# Substitutions in an antibody Fv against cold shock protein CspA

The target is cold shock protein CspA from Alphaproteobacteria.

Target sequence: MSSKQGIVKWFNPKKGYGFIQQDDDPENDMFVHVSSLQKANISVLNEGDKVSYEVEEENGRKSAINIKQI

Starting VH and VL, numbered sequentially along each chain: VH: QVELVQSGAEVKKPGESLKISCKGSGYTFTRYWIGWVRQAPGKGLEWMGIINPNDGSKRYSPSFQGQVTISADKSISTAYLQWSSLKASDTAMYYCARNIEHYPFTGFAYWGQGTLVTVSS VL: DIALTQPASVSGSPGQSITISCTGTSSDVDDYNDVSWYQQHPGKAPKLMIYEDSKRPSGVSNRFSGSKSGNTASLTISGLQAEDEADYYCSSSYILEFITVFGGGTKLTVL

Backbone model:
């Protein structure tokens, strides 16, 4: 689907997940799993990083995929 | 203060339908996931599923998939649990609960008072 | 199959510390799941005591602490008091599977 943009709210590498504050829906954080970062060859996400991403929906949950740091 | 108020106790017969409600107040309803938890008399807690009231995204426990419907009406800050055909084994206390944070992995910090559903012939 | 095993009961005397275990069977409790602990007094809704393995909600005594090692999470209650007598449930939220499972519960008796 079309790419979205947001700002990393936090990512915890020990937990293996984090959240992106969405530019188009700032009240609802977008989940990101470490596997999506690995597929994008991203070793670290930091609070405040600007990213683009696409949304995948599986098992009733939306997740950020195809993440790029911008 | 955050409050979840559930609909009242129900006495039903097998085969009847039922929809129970959970109304949230004291917070922005669409910013938090709502879960449903069953507790049969004298038994433990069972996670039934969760819903994001903002967009209707939901996940059922595999044990309850196809057994119930979870829904929400964000215009009235209300989540629902619904059966199309009740069984005697559905007799239980049903709680709605809200996660402590805006995302669903964070535990249920706020609980409704429970709705006792009794199904007997 | 995802299941959480708790002892059926534990007991302790006032002032002692006790630990309740919660062991997973199919997912690594340590890596990609979050554990919560709930206290339930008879006739009451559950109360969240610990979330995200070790965090305490506001208003929960620091006598309650949570930890996780391997497939086993633990709730430790120090300085045991009569009001701690209740049922205790662990839950584990499996991040990728997007499901939560409760343990079978542990009855804590304060002698």
């Amino acid at each position: 689907m079309s790419s979205k943009q947001g700002i990393v709210k936090w990512f915890n590498p020990k937990k293996g997940y984090g959240f992106i504050q969405q530019d188009d829906d700032p009240e609802n954080d977008m989940f990101v799993h470490v596997s999506s970062l690995q597929k994008a060859n991203i070793s670290v996400l930091n609070e405040g990083d600007k990213v683009s991403y696409e949304v995948e929906e599986e098992n009733g949950r939306k997740s950020a995929i195809n993440i790029k740091q911008i | 203060q955050v409050e979840l108020v559930q609909s009242g106790a129900e006495v039903k017969k097998p085969g009847e339908s039922l929809k129970i409600s959970c109304k949230g107040s004291g917070y922005t309803f669409t910013r938090y996931w709502i879960g449903w938890v069953r507790q049969a008399p004298g038994k433990g807690l069972e996670w039934m599923g969760i819903i994001n009231p903002n967009d209707g995204s939901k996940r059922y426990s595999p044990s309850f998939q196809g057994q119930v419907t979870i829904s929400a009406d964000k215009s009235i800050s209300t989540a629902y649990l619904q059966w199309s055909s009740l069984k005697a084994s559905d007799t239980a206390m049903y709680y709605c609960a809200r996660n402590i944070e805006h995302y669903p992995f964070t535990g249920f910090a706020y609980w409704g008072q429970g709705t006792l559903v009794t199904v007997s012939s | 199959d995802i299941a959480l095993t708790q002892p059926a009961s534990v007991s302790g005397s006032p002032g002692q510390s006790i630990t309740i275990s919660c062991t997973g069977t199919s997912s690594d409790v340590d890596d990609y799941n979050d554990v919560s602990w709930y206290q339930q007094h008879p006739g009451k809704a559950p109360k969240l005591m610990i979330y995200e393995d070790s965090k305490r909600p506001s208003g929960v005594s620091n006598r309650f602490s949570g930890s996780k090692s391997g497939n086993t999470a633990s709730l430790t209650i120090s300085g045991l008091q009569a009001e701690d007598e209740a049922d205790y449930y662990c839950s584990s939220s499996y991040i990728l599977e997007f499901i939560t499972v409760f343990g079978g519960g542990t009855k804590l008796t304060v002698l």

Every structure and every effect on binding described here is computed, not measured.

Step 1. Changing VH Ser57 to Leu is predicted to be damaging. This CDR-H2 serine only grazes target Gly60 and Lys62. Leucine may be too bulky or too nonpolar for that spot, but the variant has no reliable modelled pose, so the reason is uncertain. The starting design remains the parent sequence.

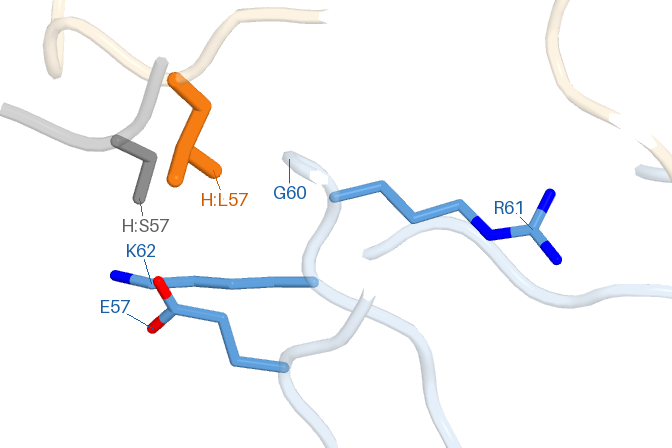
VH Ser57 to Leu, with the old side chain gray, the new one orange, and target Glu57, Gly60, Arg61 and Lys62 blue. Each close-up shows one of several predicted models, with close polar atoms joined by dashes; the discussion ignores those that don't recur across predictions.

Step 2. VH Asn54 to Thr with VL Tyr32 to Met is predicted to be damaging, and neither is kept. In the parent, VH Asn54 in CDR-H2 rests against target Asn28, while VL Tyr32 in CDR-L1 covers target Lys15, Gly16 and Val34. A flexible methionine may replace that broad ring poorly, but the new contacts are uncertain and either substitution could be responsible.

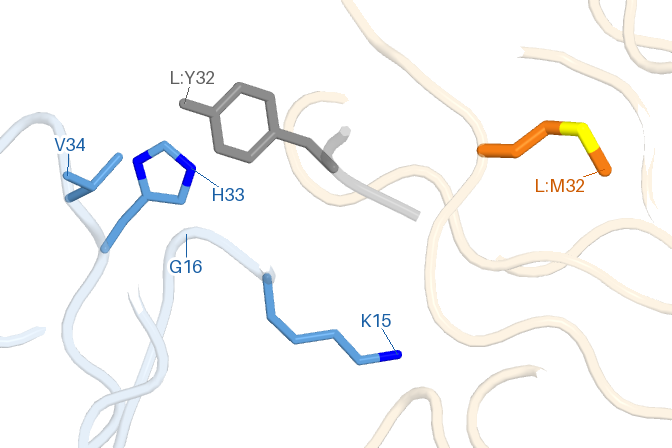
VL Tyr32 to Met, overlaid on the parent's pose, near target Lys15, Gly16, His33 and Val34.

Step 3. Three VL substitutions, Tyr32 to His, Asp34 to Trp and Leu96 to Trp, are together predicted to be damaging. VL Asp34 in CDR-L1 forms a salt bridge with target Lys15 and a hydrogen bond with target Tyr17. VL Leu96 in CDR-L3 lies against target His33 and makes a backbone hydrogen bond to target Arg61. The variant cannot be placed with confidence, though losing a charge pair and adding two large rings are plausible costs. The parent sequence stands.

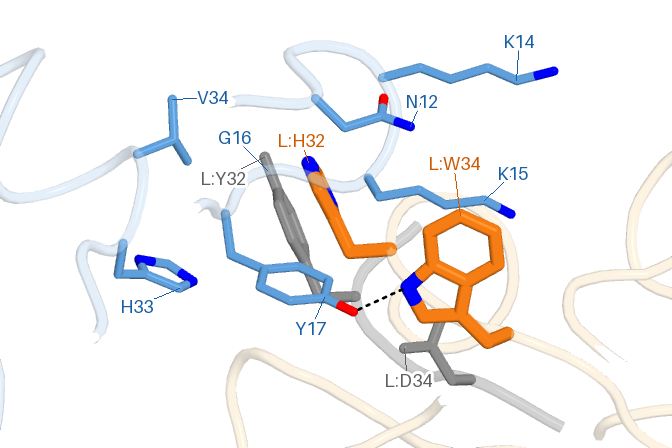
VL Tyr32 to His and Asp34 to Trp, with target residues including Lys15, Tyr17 and His33.

Step 4. VH Asn54 to His with VL Asp34 to Glu is predicted to be advantageous. The histidine keeps the contact with target Asn28 and adds a hydrogen bond to target Asp25. The glutamate, one methylene longer than aspartate, preserves the bonds to target Lys15 and Tyr17 and now also packs against that tyrosine. Elsewhere, VH Arg59 gains a hydrogen bond to the backbone of target Asn59, VL Phe98 reaches target Phe31, and VL Ile95 loses its backbone hydrogen bond to target Arg61. Both substitutions seem to extend existing contacts, and neither can be credited alone. Both enter the parent sequence.

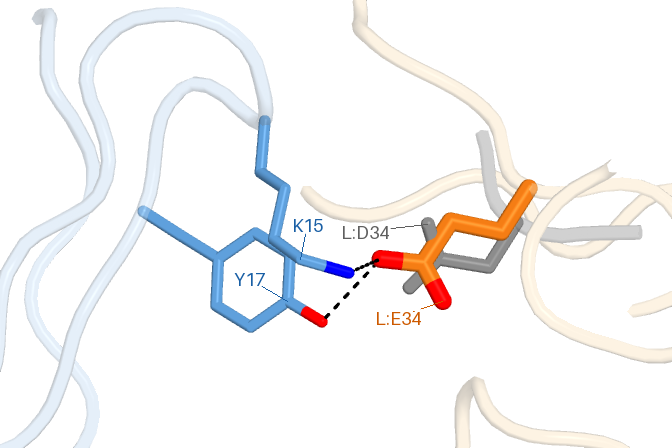
VL Asp34 to Glu beside target Lys15 and Tyr17.

Step 5. Combining VH Arg59 to Asn, VL Glu34 to Gln and VL Leu96 to Tyr is predicted to be severely damaging, and all three are dropped. No dependable pose emerges, so only the old contacts offer clues. Asparagine may be too short to reach target Asn59 as the CDR-H2 arginine does. Glutamine resembles glutamate in shape but cannot form a salt bridge with target Lys15, and tyrosine might crowd target His33 and Arg61.

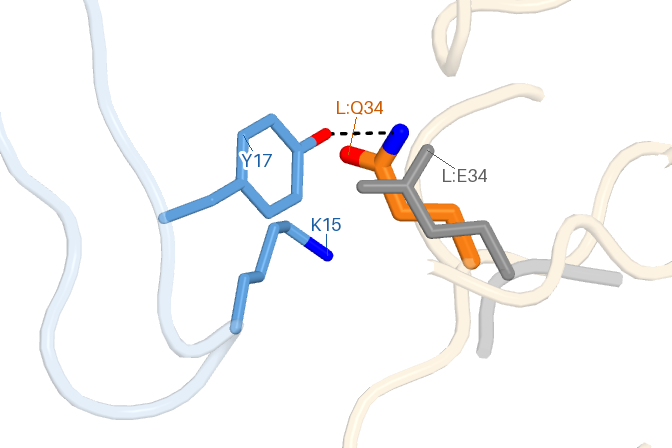
VL Glu34 to Gln beside target Lys15 and Tyr17.

Step 6. For VH Arg31 to Lys, VH Arg59 to His and VL Glu34 to Asp, the predicted effect is strongly damaging. VH Arg31 in CDR-H1 only brushes target Glu27 in the parent, and aspartate at VL 34 has already paired with target Lys15 in the starting design. That makes the loss of VH Arg59 beside target Asn59 a reasonable suspect, although the substitutions are not separated and the new pose is unresolved. The parent sequence is unchanged.

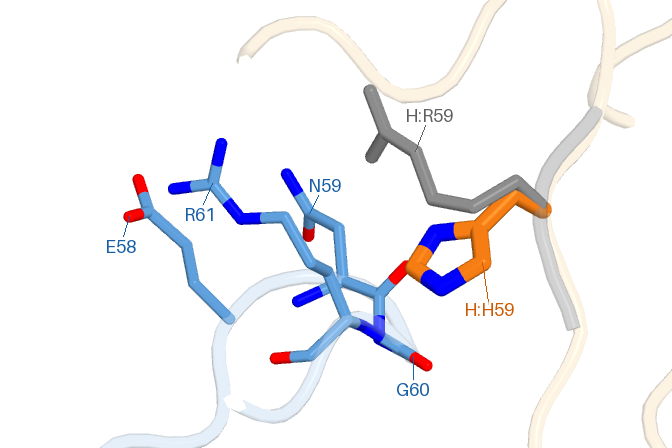
VH Arg59 to His, overlaid on the parent's pose, near target Glu58, Asn59, Gly60 and Arg61.

Step 7. VH Tyr103 to Met, VL Tyr32 to Glu and VL Glu34 to Tyr are predicted to be highly damaging as a set, and none is retained. VH Tyr103 in CDR-H3 sits on an aromatic patch formed by target Trp10, Tyr17 and Phe19. This step removes that ring, the ring covering target Lys14 to Gly16, and an acid paired with target Lys15. Without a trustworthy model of the new complex, any of these losses could explain the result.

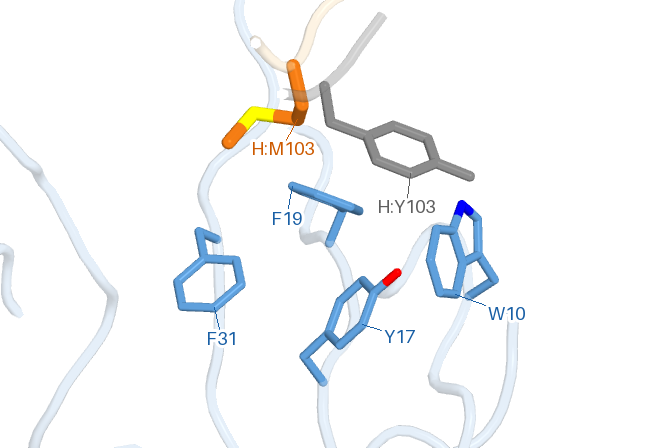
VH Tyr103 to Met near target Trp10, Tyr17, Phe19 and Phe31.

Step 8. On its own, VL Phe98 to Leu is predicted to be severely damaging. The phenylalanine, in CDR-L3, lies against target Phe31 and Arg61. Leucine is also hydrophobic, so the result suggests that the ring's size or flat face matters, though the variant's placement is uncertain. Phenylalanine stays.

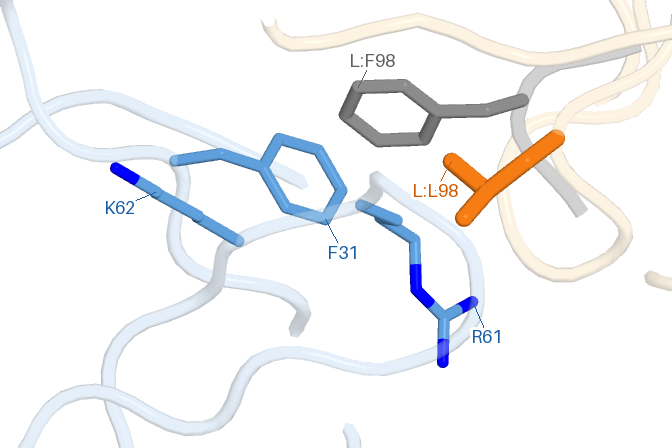
VL Phe98 to Leu, overlaid on the parent's pose, with target Phe31, Arg61 and Lys62.

Step 9. Together, VH Asp55 to Gln, VL Glu34 to Leu and VL Glu52 to Trp are predicted to be strongly damaging. In the parent, VH Asp55 in CDR-H2 pairs with target Lys62, while VL Glu52 in CDR-L2 joins VL Glu34 at target Lys15. The variant has no credible pose, but its neutral replacements cannot make these salt bridges, which probably contributes. All three acids remain in the parent sequence.

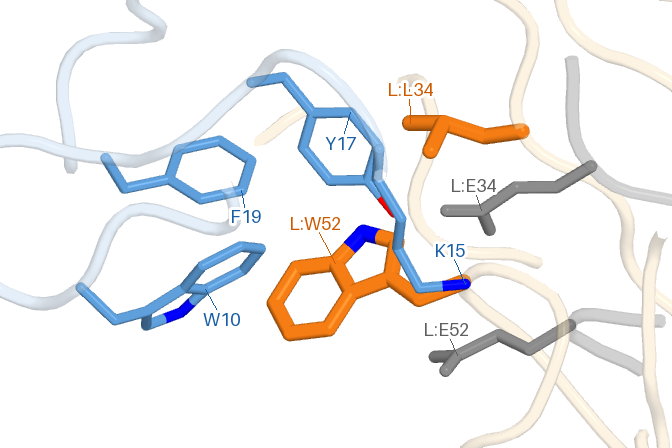
VL Glu34 to Leu and Glu52 to Trp, with target Trp10, Lys15, Tyr17 and Phe19.

Step 10. The single substitution VH Arg59 to Gln is predicted to be damaging. Arginine packs against target Asn59 and donates a hydrogen bond to its backbone, whereas glutamine merely skims target Arg61. The salt bridge between VL Glu52 and target Lys15 also disappears. Arginine's length and charge plausibly suit this loop, consistent with the results for the shorter asparagine and histidine, and it is retained.

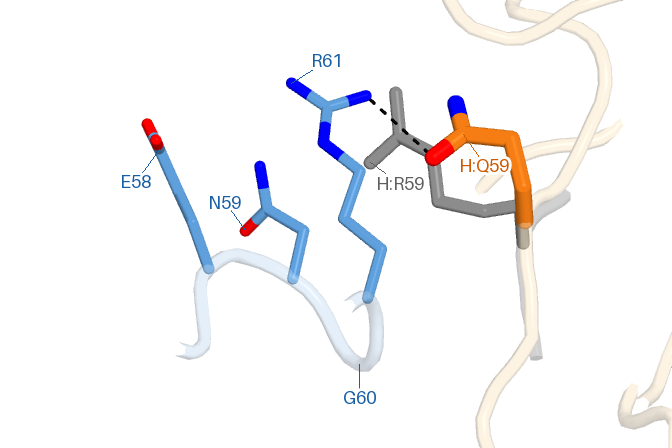
VH Arg59 to Gln near target Glu58, Asn59, Gly60 and Arg61.

Step 11. A variant carrying VH Asp55 to Gln, VH Ser57 to His and VL Tyr32 to Glu is predicted to be highly damaging to binding and is set aside. It removes the acid that pairs with target Lys62, adds bulk near target Gly60, and replaces the ring against target Lys15 and Val34 with a charge. Each is a possible cost, but the new contacts cannot be established.

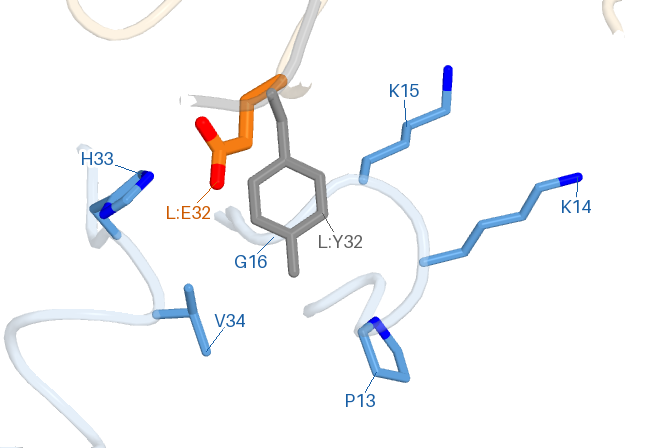
VL Tyr32 to Glu, with target residues including Lys14, Lys15, Gly16 and Val34.

Step 12. Changing VL Glu97 to Ser is predicted to be advantageous. This CDR-L3 glutamate hardly reaches target Arg61, and serine has no consistent target contact at all. Its neighbours adjust: VL Ile95 regains its backbone hydrogen bond to target Arg61, and VL Phe98 exchanges target Phe31 for Gly60. Meanwhile VH Arg59 loses its hydrogen bond to target Asn59, and VL Tyr32 leaves target Gly16. These mixed changes do not clearly explain the gain, which may be indirect. Serine joins the parent sequence.

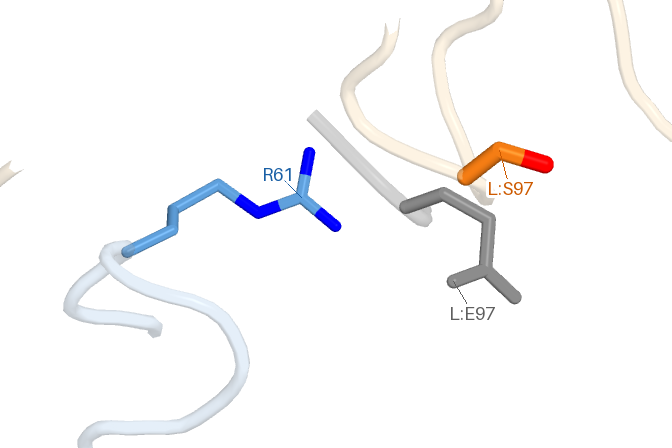
VL Glu97 to Ser near target Arg61.

Step 13. The prediction for VH Ser57 to Leu, VH Lys58 to Thr and VL Ser93 to Ile is a severely damaging effect. The two CDR-H2 residues make only glancing contacts along target Glu57 to Lys62, and VL Ser93 in CDR-L3 makes no lasting one. The variant's pose is unreliable. Leucine is suspect because of step 1, although isoleucine could also disturb its own loop. None is carried forward.

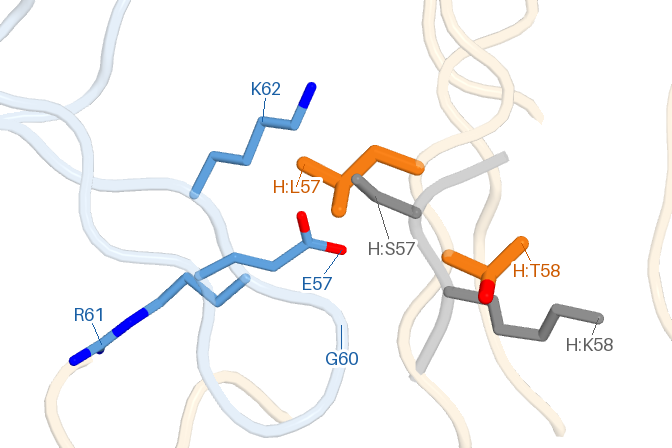
VH Ser57 to Leu and Lys58 to Thr, with target Glu57, Gly60, Arg61 and Lys62.

Step 14. Combining VH Lys58 to Thr, VH Tyr103 to His and VL Ile95 to Val is predicted to be advantageous. Threonine, like lysine, only brushes target Asn59 and Gly60. Histidine stays on target Phe19 but gives up Trp10, and valine stays on target Tyr17 and Phe31 but loses the backbone hydrogen bond to Arg61. Elsewhere, VH Arg59 recovers its hydrogen bond to target Asn59, and VL Phe98 returns from target Gly60 to Phe31. The smaller side chains may let these other residues settle, though no single substitution can take the credit. All three enter the parent sequence.

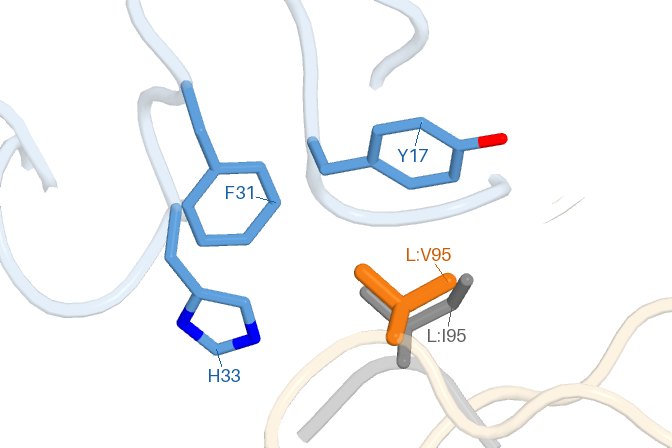
VL Ile95 to Val near target Tyr17, Phe31 and His33.

Step 15. In this parent sequence, VL Phe98 to Leu is predicted to be severely damaging, as in step 8. Leucine keeps the contact with target Arg61 but loses Phe31, and the pose shifts. VH His54 parts from target Asp25 and Asn28, VH Arg59 loses its hydrogen bond, and VH Asp55 approaches the like-charged target Glu57. New contacts from VH Ser57 to target Gly60 and from the VL Val95 backbone to target Arg61 apparently fail to compensate. The phenylalanine, which is kept, seems to help position both chains.

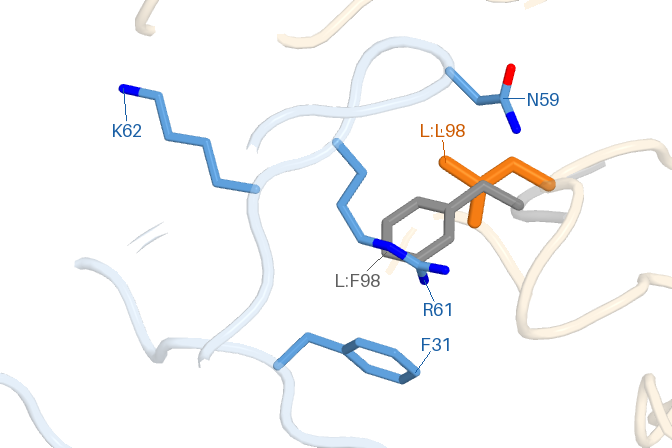
VL Phe98 to Leu with target Phe31, Asn59, Arg61 and Lys62.

The best design comes from step 14 and is predicted to bind far better than the start. It carries VH His54, Thr58 and His103, with VL Glu34, Val95 and Ser97.

Final VH and VL: VH: QVELVQSGAEVKKPGESLKISCKGSGYTFTRYWIGWVRQAPGKGLEWMGIINPHDGSTRYSPSFQGQVTISADKSISTAYLQWSSLKASDTAMYYCARNIEHHPFTGFAYWGQGTLVTVSS VL: DIALTQPASVSGSPGQSITISCTGTSSDVDDYNEVSWYQQHPGKAPKLMIYEDSKRPSGVSNRFSGSKSGNTASLTISGLQAEDEADYYCSSSYVLSFITVFGGGTKLTVL

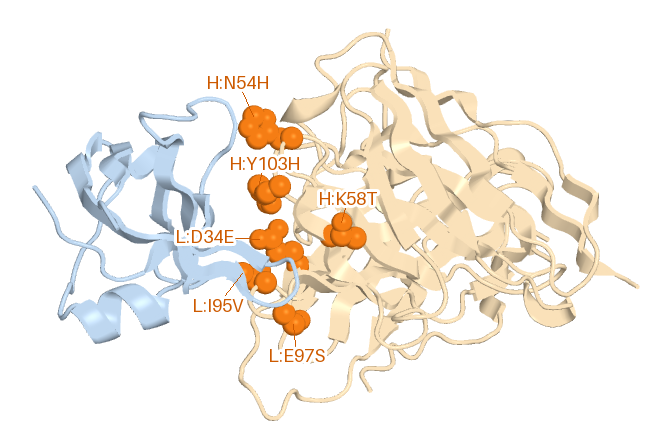
The final complex, with the target pale blue, the binder pale orange, and side chains that differ from the start as orange spheres.

Against CspA, the predictions favor rings and compact hydrophobic side chains on the target's aromatic strands. VH Phe105 and VL Val95 cover target Tyr17 and Phe31, VH His103 meets target Phe19, and VL Leu96 meets target His33. The clearest preference is for phenylalanine at VL 98, against target Phe31 and Arg61.

Around this patch, they favor complementary charges and hydrogen bonds: VL Glu34 and Glu52 for target Lys15, VH Asp55 for target Lys62, VH His54 for target Asp25, and the long VH Arg59 for the backbone of target Asn59. Single substitutions argue against leucine at VH 57 or VL 98 and against glutamine at VH 59. Neutralizing the salt-bridging acids or replacing VL Tyr32 also looks unfavorable, though that evidence comes only from combined substitutions.